Researcher: The target is a RelE/ParE family toxin from a Poribacteria bacterium: MAQARVVFYRERSGQVPIQKWLEDLPKQHRRKCQLAIENLQKVGHRLKHPHVHRLTDGIYELRTRFGTNQYRILYFWYGSTIAVLTHGIAKKSSAVPQNEVQRARRRKRDFEQNPSLHTQEIG

The starting binder is a nanobody: QVQLQESGGGVVGPGGSLRLACAFSGRGFSKYYVAWFRQTPGEERDFVAAIMPVNNITSYGDFVEGRFTITRDNAKNTVNLQMNFLKPEDTADYYCAAIDPRGFSSAREYWGQGTQVTVSS

Computed backbone of the complex, before any changes:
């Protein structure tokens, strides 16, 4: 099966950063981000440039935009079929900040140590 | 509507104990993650402890080091944080939060107003 299972990263507290980030976006911007997530789920590993970009250490960015706002959703693969979305970023014209990449790397390590604790199913 | 009220804060000497309570009002208490956070002025909130809605599995921030215990009482709609061997660095405002594990949109986090814990010699 070529499709991916997309899940959101959940912090030990129960908080879900990508969910809060999406809710804080204006409605039209949120819909663009949701469509990008759906495309990742449908296409899986076959989703390529310009829709995704590999950063470092297994961290990827899912790319979308609305108007002048460029959005990035950082994610990583767990096994061959699960895409774990860590958080979203609004960027204007520069590369994803290094501190955001490091945050994604930390979340990847935490997830790998206890996937069930850090999984939020998309419903 | 979900509302949370913390209680049990106060002043205690080093090595002392306090028991914080988070009273939940509203429907569906048992379905929520309940977490404790703490905050000192000018800093981001630190994760203290959480208890999951299913299985009542707990997790703790690294600085807790076995000193705190979180428990859930579904009959009383409360979550308690037993804090033992308190240190001056535990001085902070302590907040509870209820986080709905379901749903993709709208306000799924509810926060209390906080309770102050002061550990002084």
């Amino acid at each position: 099966m070529a499709q991916a299972r997309v899940v959101f990263y959940r912090e030990r507290s129960g908080q879900v950063p990508i969910q809060k980030w999406l809710e804080d976006l204006p409605k039209q911007h949120r819909r663009k981000c949701q469509l990008a997530i759906e495309n990742l789920q449908k296409v899986g590993h076959r989703l390529k440039h310009p829709h995704v970009h590999r950063l470092t250490d297994g961290i990827y960015e899912l790319r979308t935009r609305f108007g002048t706002n460029q959005y990035r959703i950082l994610y990583f693969w767990y096994g061959s079929t699960i895409a774990v979305l860590t958080h979203g970023i609004a960027k204007k014209s520069s590369a994803v900040p290094q501190n955001e990449v490091q945050r994604a790397r930390r979340r990847k390590r935490d997830f790998e140590q206890n996937p069930s604790l850090h999984t939020q199913e998309i419903g | 509507q979900v509302q949370l009220q913390e209680s049990g804060g106060g002043v205690v000497g080093p090595g002392g104990s306090l028991r914080l309570a988070c009273a939940f009002s509203g429907r569906g208490f048992s379905k929520y993650y309940v977490a404790w956070f703490r905050q000192t002025p000018g800093e981001e909130r630190d994760f203290v402890a959480a208890i999951m809605p299913v299985n009542n599995i707990t997790s703790y921030g690294d600085f807790v080091e076995g000193r705190f215990t979180i428990t859930r009482d579904n009959a009383k709609n409360t979550v308690n944080l037993q804090m033992n061997f308190l240190k001056p660095e535990d001085t902070a405002d302590y907040y509870c939060a209820a986080i709905d594990p379901r749903g993709f949109s709208s306000a799924r986090e509810y926060w209390g107003q906080g309770t102050q814990v002061t550990v002084s010699s």

How does it sit?

Modeller: These structures are computed, as is every verdict on binding; nothing is measured. Numbering runs sequentially along each chain. The nanobody's Ala35, Phe37, Phe47 and Ala50 surround Ser13 in a target loop, and its Asp62 pairs with the neighbouring Arg12. CDR3 reaches across to the target's helices.

Researcher: One variant combines Ser59 to Tyr in CDR2 with Ile99 to Tyr and Ser105 to Val in CDR3. Ser59 hydrogen-bonds to the target's Arg12 backbone, Ile99 packs against Gly14 and Gln15, and Ser105 grazes Gln19 and Glu23. Stronger or weaker?

Modeller: Predicted weaker, with no reliable pose. The tyrosines may crowd the target loop, but no single mutation can be blamed.

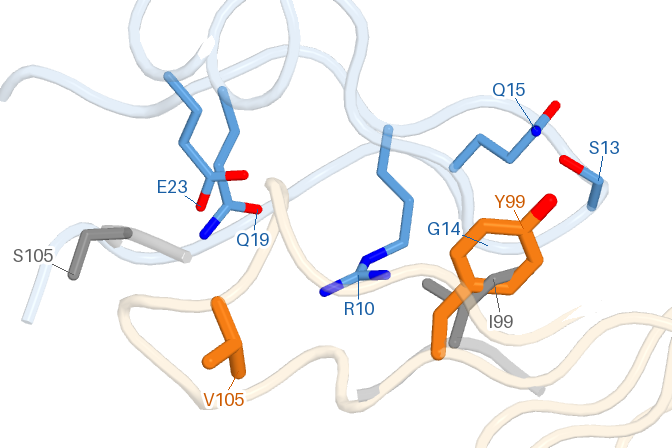
Ile99 to Tyr and Ser105 to Val, overlaid on the parent's pose near target Gly14, Gln15 and Gln19, with old side chains gray, new ones orange and target residues blue. Only one of the repeated predictions is pictured each time, with dashes for its possible hydrogen bonds; the text goes by what most predictions agree on, which may be fewer bonds.

Researcher: Does Ala35 to Gly in CDR1 favour binding? The alanine touches the target's Ser13.

Modeller: The prediction disfavours it and yields no trustworthy placement. That methyl group probably helps seat Ser13.

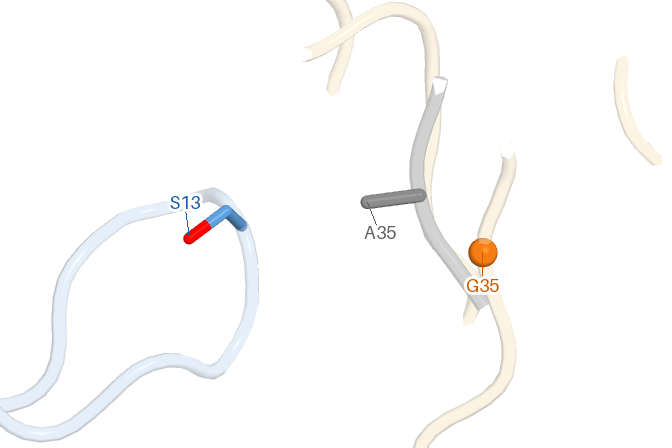
Ala35 to Gly beside target Ser13.

Researcher: CDR3's Phe104 rests on the target's Phe8, Leu22 and Gln34. Does Phe104 to Trp strengthen the grip?

Modeller: It does, in the model, and this becomes the parent sequence. Tryptophan meets the target's Gln34, Ile37, Glu38 and Ile122, so its larger ring likely covers this partly hydrophobic patch better.

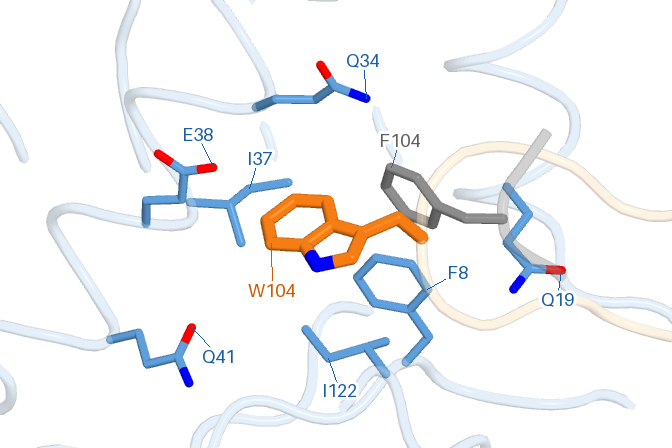
Phe104 to Trp near target Gln34, Ile37, Glu38 and Ile122.

Researcher: Is Glu109 to Asp, in CDR3, a stronger or weaker binder? The glutamate lies against the target's Gln15.

Modeller: Computed to be weaker, with no dependable pose. The charge is unchanged, so the shorter reach may be responsible.

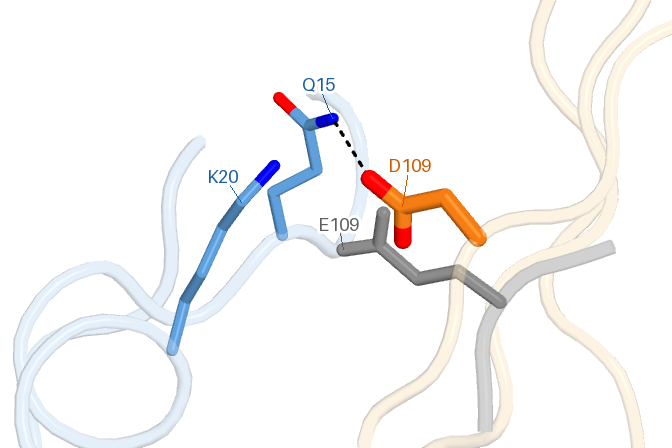
Glu109 to Asp near target Gln15 and Lys20.

Researcher: Take Met52 to Phe in CDR2, with Ser105 to Thr and Ala107 to Tyr in CDR3. Met52 touches the target's Leu117, Ser105 now contacts Leu22, Arg30 and Gln34, and Ala107 touches Gln19. Favourable?

Modeller: Strongly so, by prediction, and all three carry forward. Phe52 keeps the Leu117 contact, while Thr105 only brushes the target. Tyr107 packs against the target's Val16, Gln19 and Lys20 and hydrogen-bonds to Val16's backbone. That added surface is a plausible cause, though this variant doesn't isolate it.

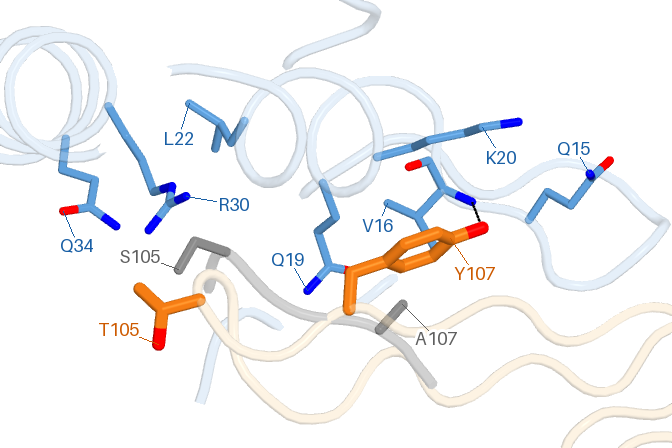
Ala107 to Tyr and Ser105 to Thr near target Val16, Gln19, Lys20 and Gln34.

Researcher: Do Ile57 to Arg in CDR2 and Ser106 to Gly in CDR3 tighten or loosen the grip? Neither old residue has a lasting target contact.

Modeller: They are expected to tighten it, and both join the parent sequence. Arg57 hydrogen-bonds to the target's Asn114 and Ser116 and leans on Leu117, while Gly106's backbone bonds to Glu23. Either arginine's reach or glycine's flexibility could help.

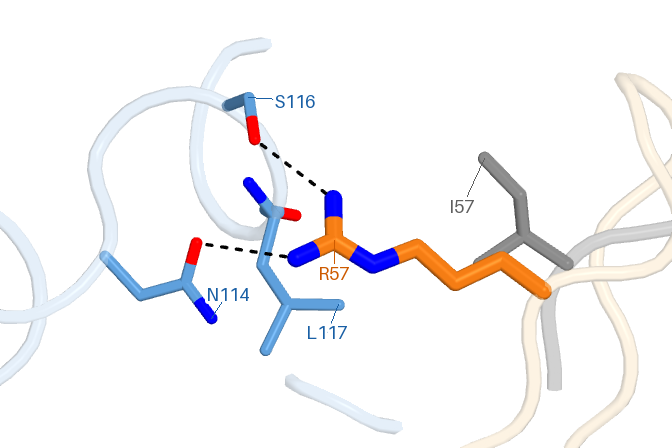
Ile57 to Arg beside target Asn114, Ser116 and Leu117.

Researcher: Consider Tyr33 to Phe in CDR1, with Arg102 to Glu and Glu109 to Lys in CDR3. Tyr33 hydrogen-bonds to the target's Arg10 and touches Gly14, Arg102's backbone bonds to Gln19, and Glu109 engages Gln15 and Lys20. Stronger or weaker?

Modeller: Predicted far weaker. Phe33 keeps its packing without the hydrogen bond, and Glu102 scarcely reaches Gln19. Lys109 still bonds to Gln15 but loses the Lys20 salt bridge, and the binder's Arg108 loses its bridge to the target's Glu23. The charge reversals are plausible culprits.

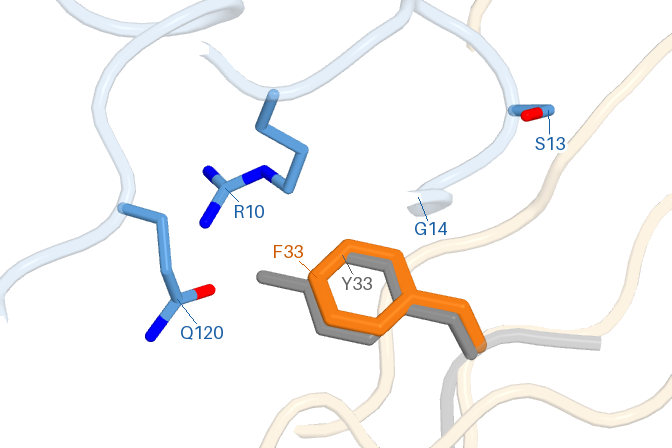
Tyr33 to Phe near target Arg10 and Gly14.

Researcher: Does Tyr107 to Asn favour binding? The tyrosine spans the target's Val16, Gln19 and Lys20.

Modeller: It is heavily disfavoured in the model. Asn107 hydrogen-bonds to the target's Gln19 and Glu23, but those bonds apparently cannot replace the ring's packing and its bond to Val16.

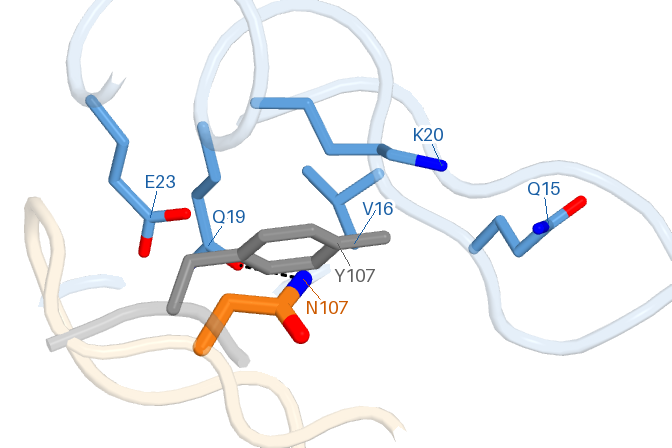
Tyr107 to Asn near target Val16, Gln19, Lys20 and Glu23.

Researcher: What happens to the grip with Arg57 to Leu, Gly106 to Thr and Tyr107 to Arg? Those residues hold the target's Asn114 to Leu117 stretch, Glu23, and the Val16 patch, respectively.

Modeller: The predicted grip weakens sharply. Leu57 keeps only the Leu117 contact, and Thr106's backbone bonds to Gln19 instead. Arg107 pairs with the target's Glu23, which the binder's Arg108 loses, and sits near the like-charged Lys20. Repulsion and lost contacts may both contribute.

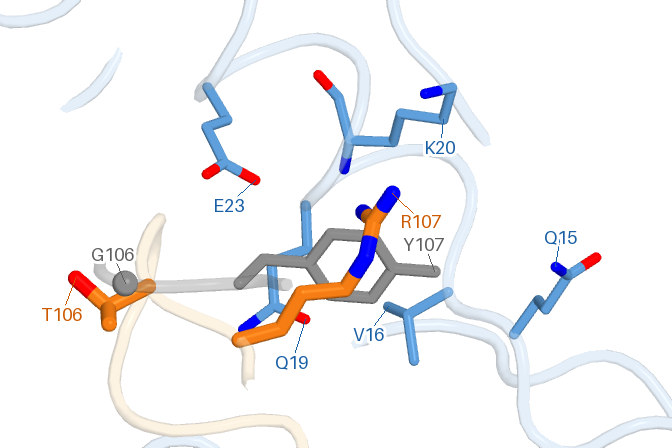
Tyr107 to Arg and Gly106 to Thr near target Gln19, Lys20 and Glu23.

Researcher: Within CDR3, take Pro101 to Ser, Tyr107 to Gln and Glu109 to Thr. Pro101 touches the target's Gln120, Tyr107 covers the Val16 patch, and Glu109 holds Gln15 and Lys20. Stronger or weaker?

Modeller: Much weaker, as computed. Ser101 bonds to Gln19, and Gln107 touches Gln15 and keeps the Val16 backbone bond, but Thr109 hardly meets the target. The salt bridges to the target's Lys20 and Glu23 both disappear, probably adding to the cost of losing the ring.

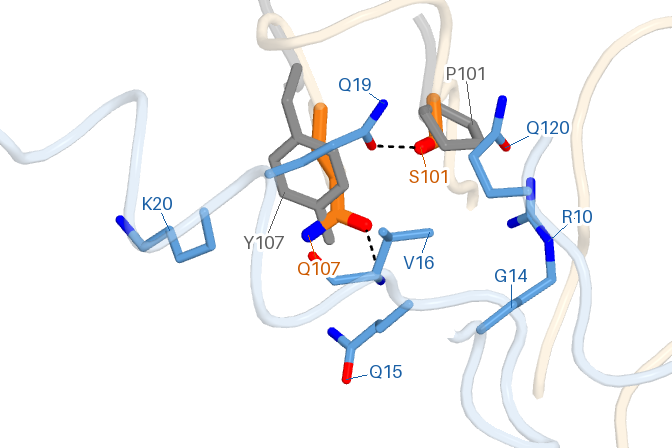
Tyr107 to Gln and Pro101 to Ser near target Val16, Gln19 and Gln120.

Researcher: Do Tyr33 to Asn, Pro53 to Ala in CDR2 and Asp100 to Leu in CDR3 favour binding? Only Tyr33 has steady target contacts, with Arg10 and Gly14.

Modeller: The prediction favours them, and the parent sequence takes all three. Asn33 gives up Arg10 and hydrogen-bonds to Gly14's backbone, while the binder's Phe52 gains contact with the target's Arg12 and Gly14. A smaller residue 33 may let the loop settle closer. Ala53 and Leu100 make no steady target contact, so their share is unclear.

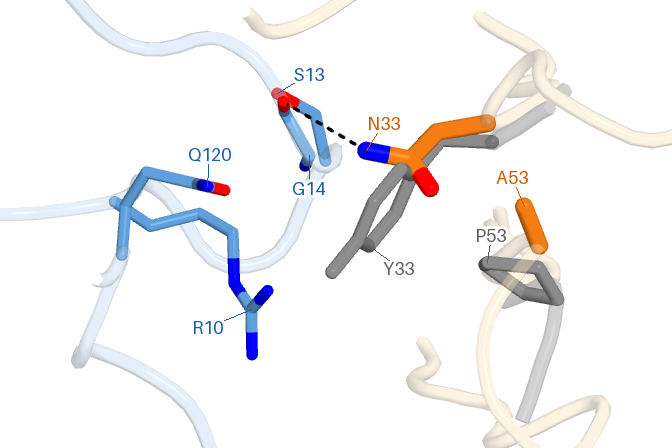
Tyr33 to Asn and Pro53 to Ala, with target Arg10, Ser13 and Gly14.

Researcher: Does Pro101 to Val strengthen or weaken the grip? The proline rests against the target's Gln120.

Modeller: It weakens the modelled grip. Valine touches both Gln120 and Val16, but the binder's Asn33 loses the target's Gly14, and Arg102 loses its backbone bond to Gln19. Proline's rigidity may keep CDR3 in shape.

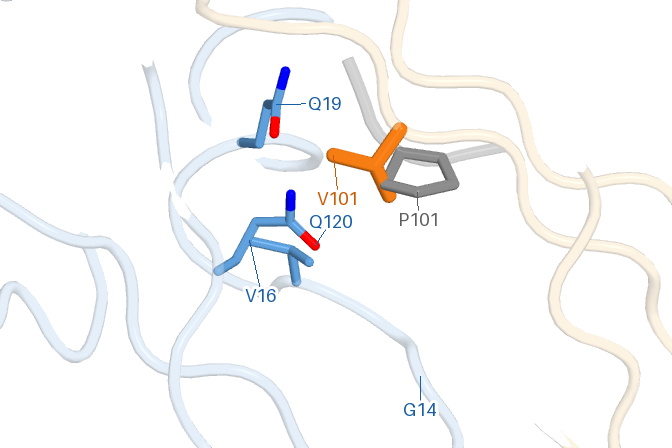
Pro101 to Val near target Val16 and Gln120.

Researcher: Is the variant with Gly106 to Tyr and Arg108 to Tyr stronger or weaker? Both CDR3 residues hold the target's Glu23, through a backbone bond and a salt bridge respectively.

Modeller: Predicted far weaker, and its pose is uncertain. The charge partner for Glu23 is gone, and two bulky rings may distort CDR3.

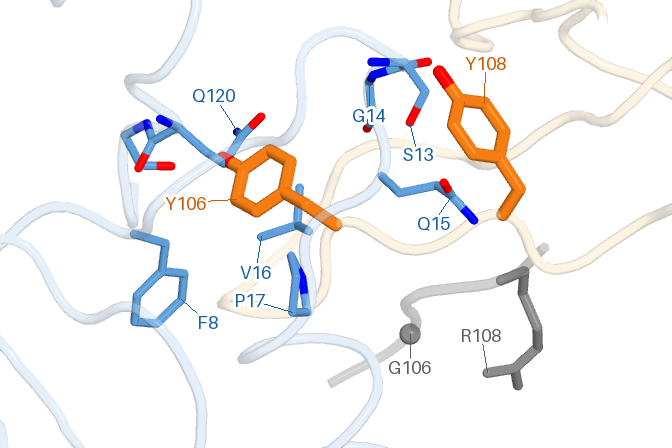
Gly106 to Tyr and Arg108 to Tyr, overlaid on the parent's pose, with target Gln15, Val16 and Pro17.

Researcher: Does Tyr107 to Gln alone favour binding? The tyrosine still covers the target's Val16, Gln19 and Lys20.

Modeller: The computation strongly disfavours it. Glutamine keeps the Val16 backbone bond and touches Gln15 and Val16, but no longer packs on Gln19 or Lys20. The binder's Asn33 also lets go of the target's Gly14. As with asparagine, hydrogen bonding seems insufficient without the broad ring.

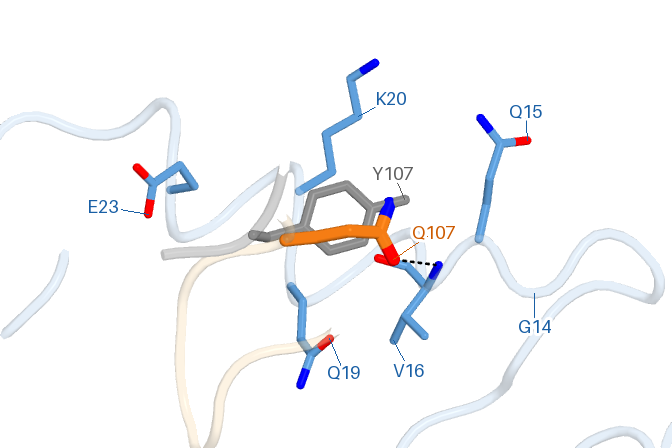
Tyr107 to Gln near target Gln15, Val16, Gln19 and Lys20.

Researcher: How do Ser59 to Asp, Ile99 to Leu and CDR3's Gly103 to Ile affect the grip? Ser59 contacts the target's Arg12 and Leu117, Ile99 touches Gly14 and Gln15, and Gly103's backbone bonds to Gln19.

Modeller: The expected grip is far weaker, even though Asp59 forms a salt bridge with Arg12 and Leu99 keeps the same partners. Ile103 touches the target's Ile122 instead of bonding to Gln19, Asn33 loses Gly14, and the binder's Arg57 approaches the target's like-charged Arg10. The binder may shift, though the mutations can't be separated.

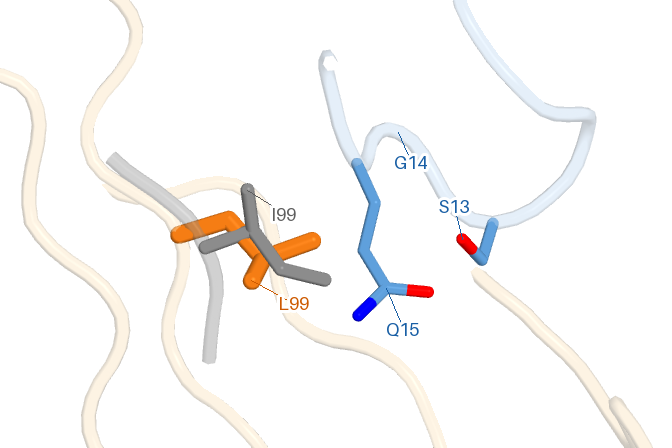
Ile99 to Leu beside target Ser13, Gly14 and Gln15.

Researcher: Which design comes out best overall?

Modeller: The one carrying Asn33, Phe52, Ala53, Arg57, Leu100, Trp104, Thr105, Gly106 and Tyr107. It has a confidently modelled interface and is predicted to bind far better than the start: QVQLQESGGGVVGPGGSLRLACAFSGRGFSKYNVAWFRQTPGEERDFVAAIFAVNNRTSYGDFVEGRFTITRDNAKNTVNLQMNFLKPEDTADYYCAAILPRGWTGYREYWGQGTQVTVSS

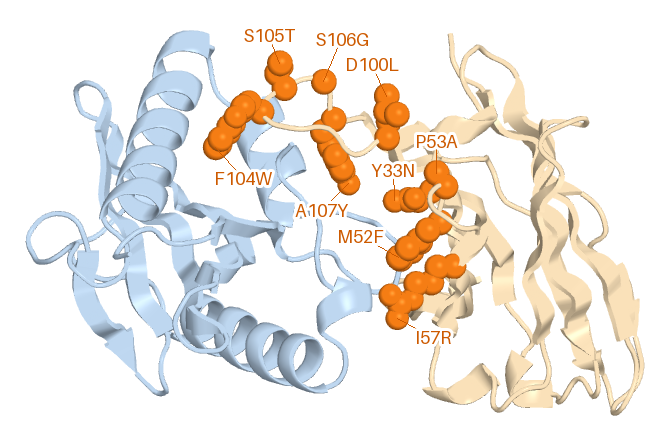
The final complex, with the target pale blue, the binder pale orange and changed side chains as orange spheres.

Researcher: What does this target want from a binder?

Modeller: The predictions favour a snug seat for its Arg12 to Gly14 loop, built from the binder's Ala35, Phe37, Phe47 and Ala50, with Asp62 pairing with Arg12. They also favour two large CDR3 aromatics: Trp104 against the target's Phe8, Leu22, Gln34, Ile37 and Ile122, and Tyr107 across Val16, Gln19 and Lys20.

Around these, the favoured design matches charges, with its Glu109 facing the target's Lys20 and its Arg108 facing Glu23. Its Asn33, Phe52 and Arg57 add useful-looking contacts, though each arrived with other mutations.

The predictions argue against trimming Ala35 or Glu109, replacing Pro101, or trading the Tyr107 ring for a polar side chain. Bulk at Gly103 or Gly106, whose backbones bond to the target, also looks risky, although that evidence comes only from combined mutations.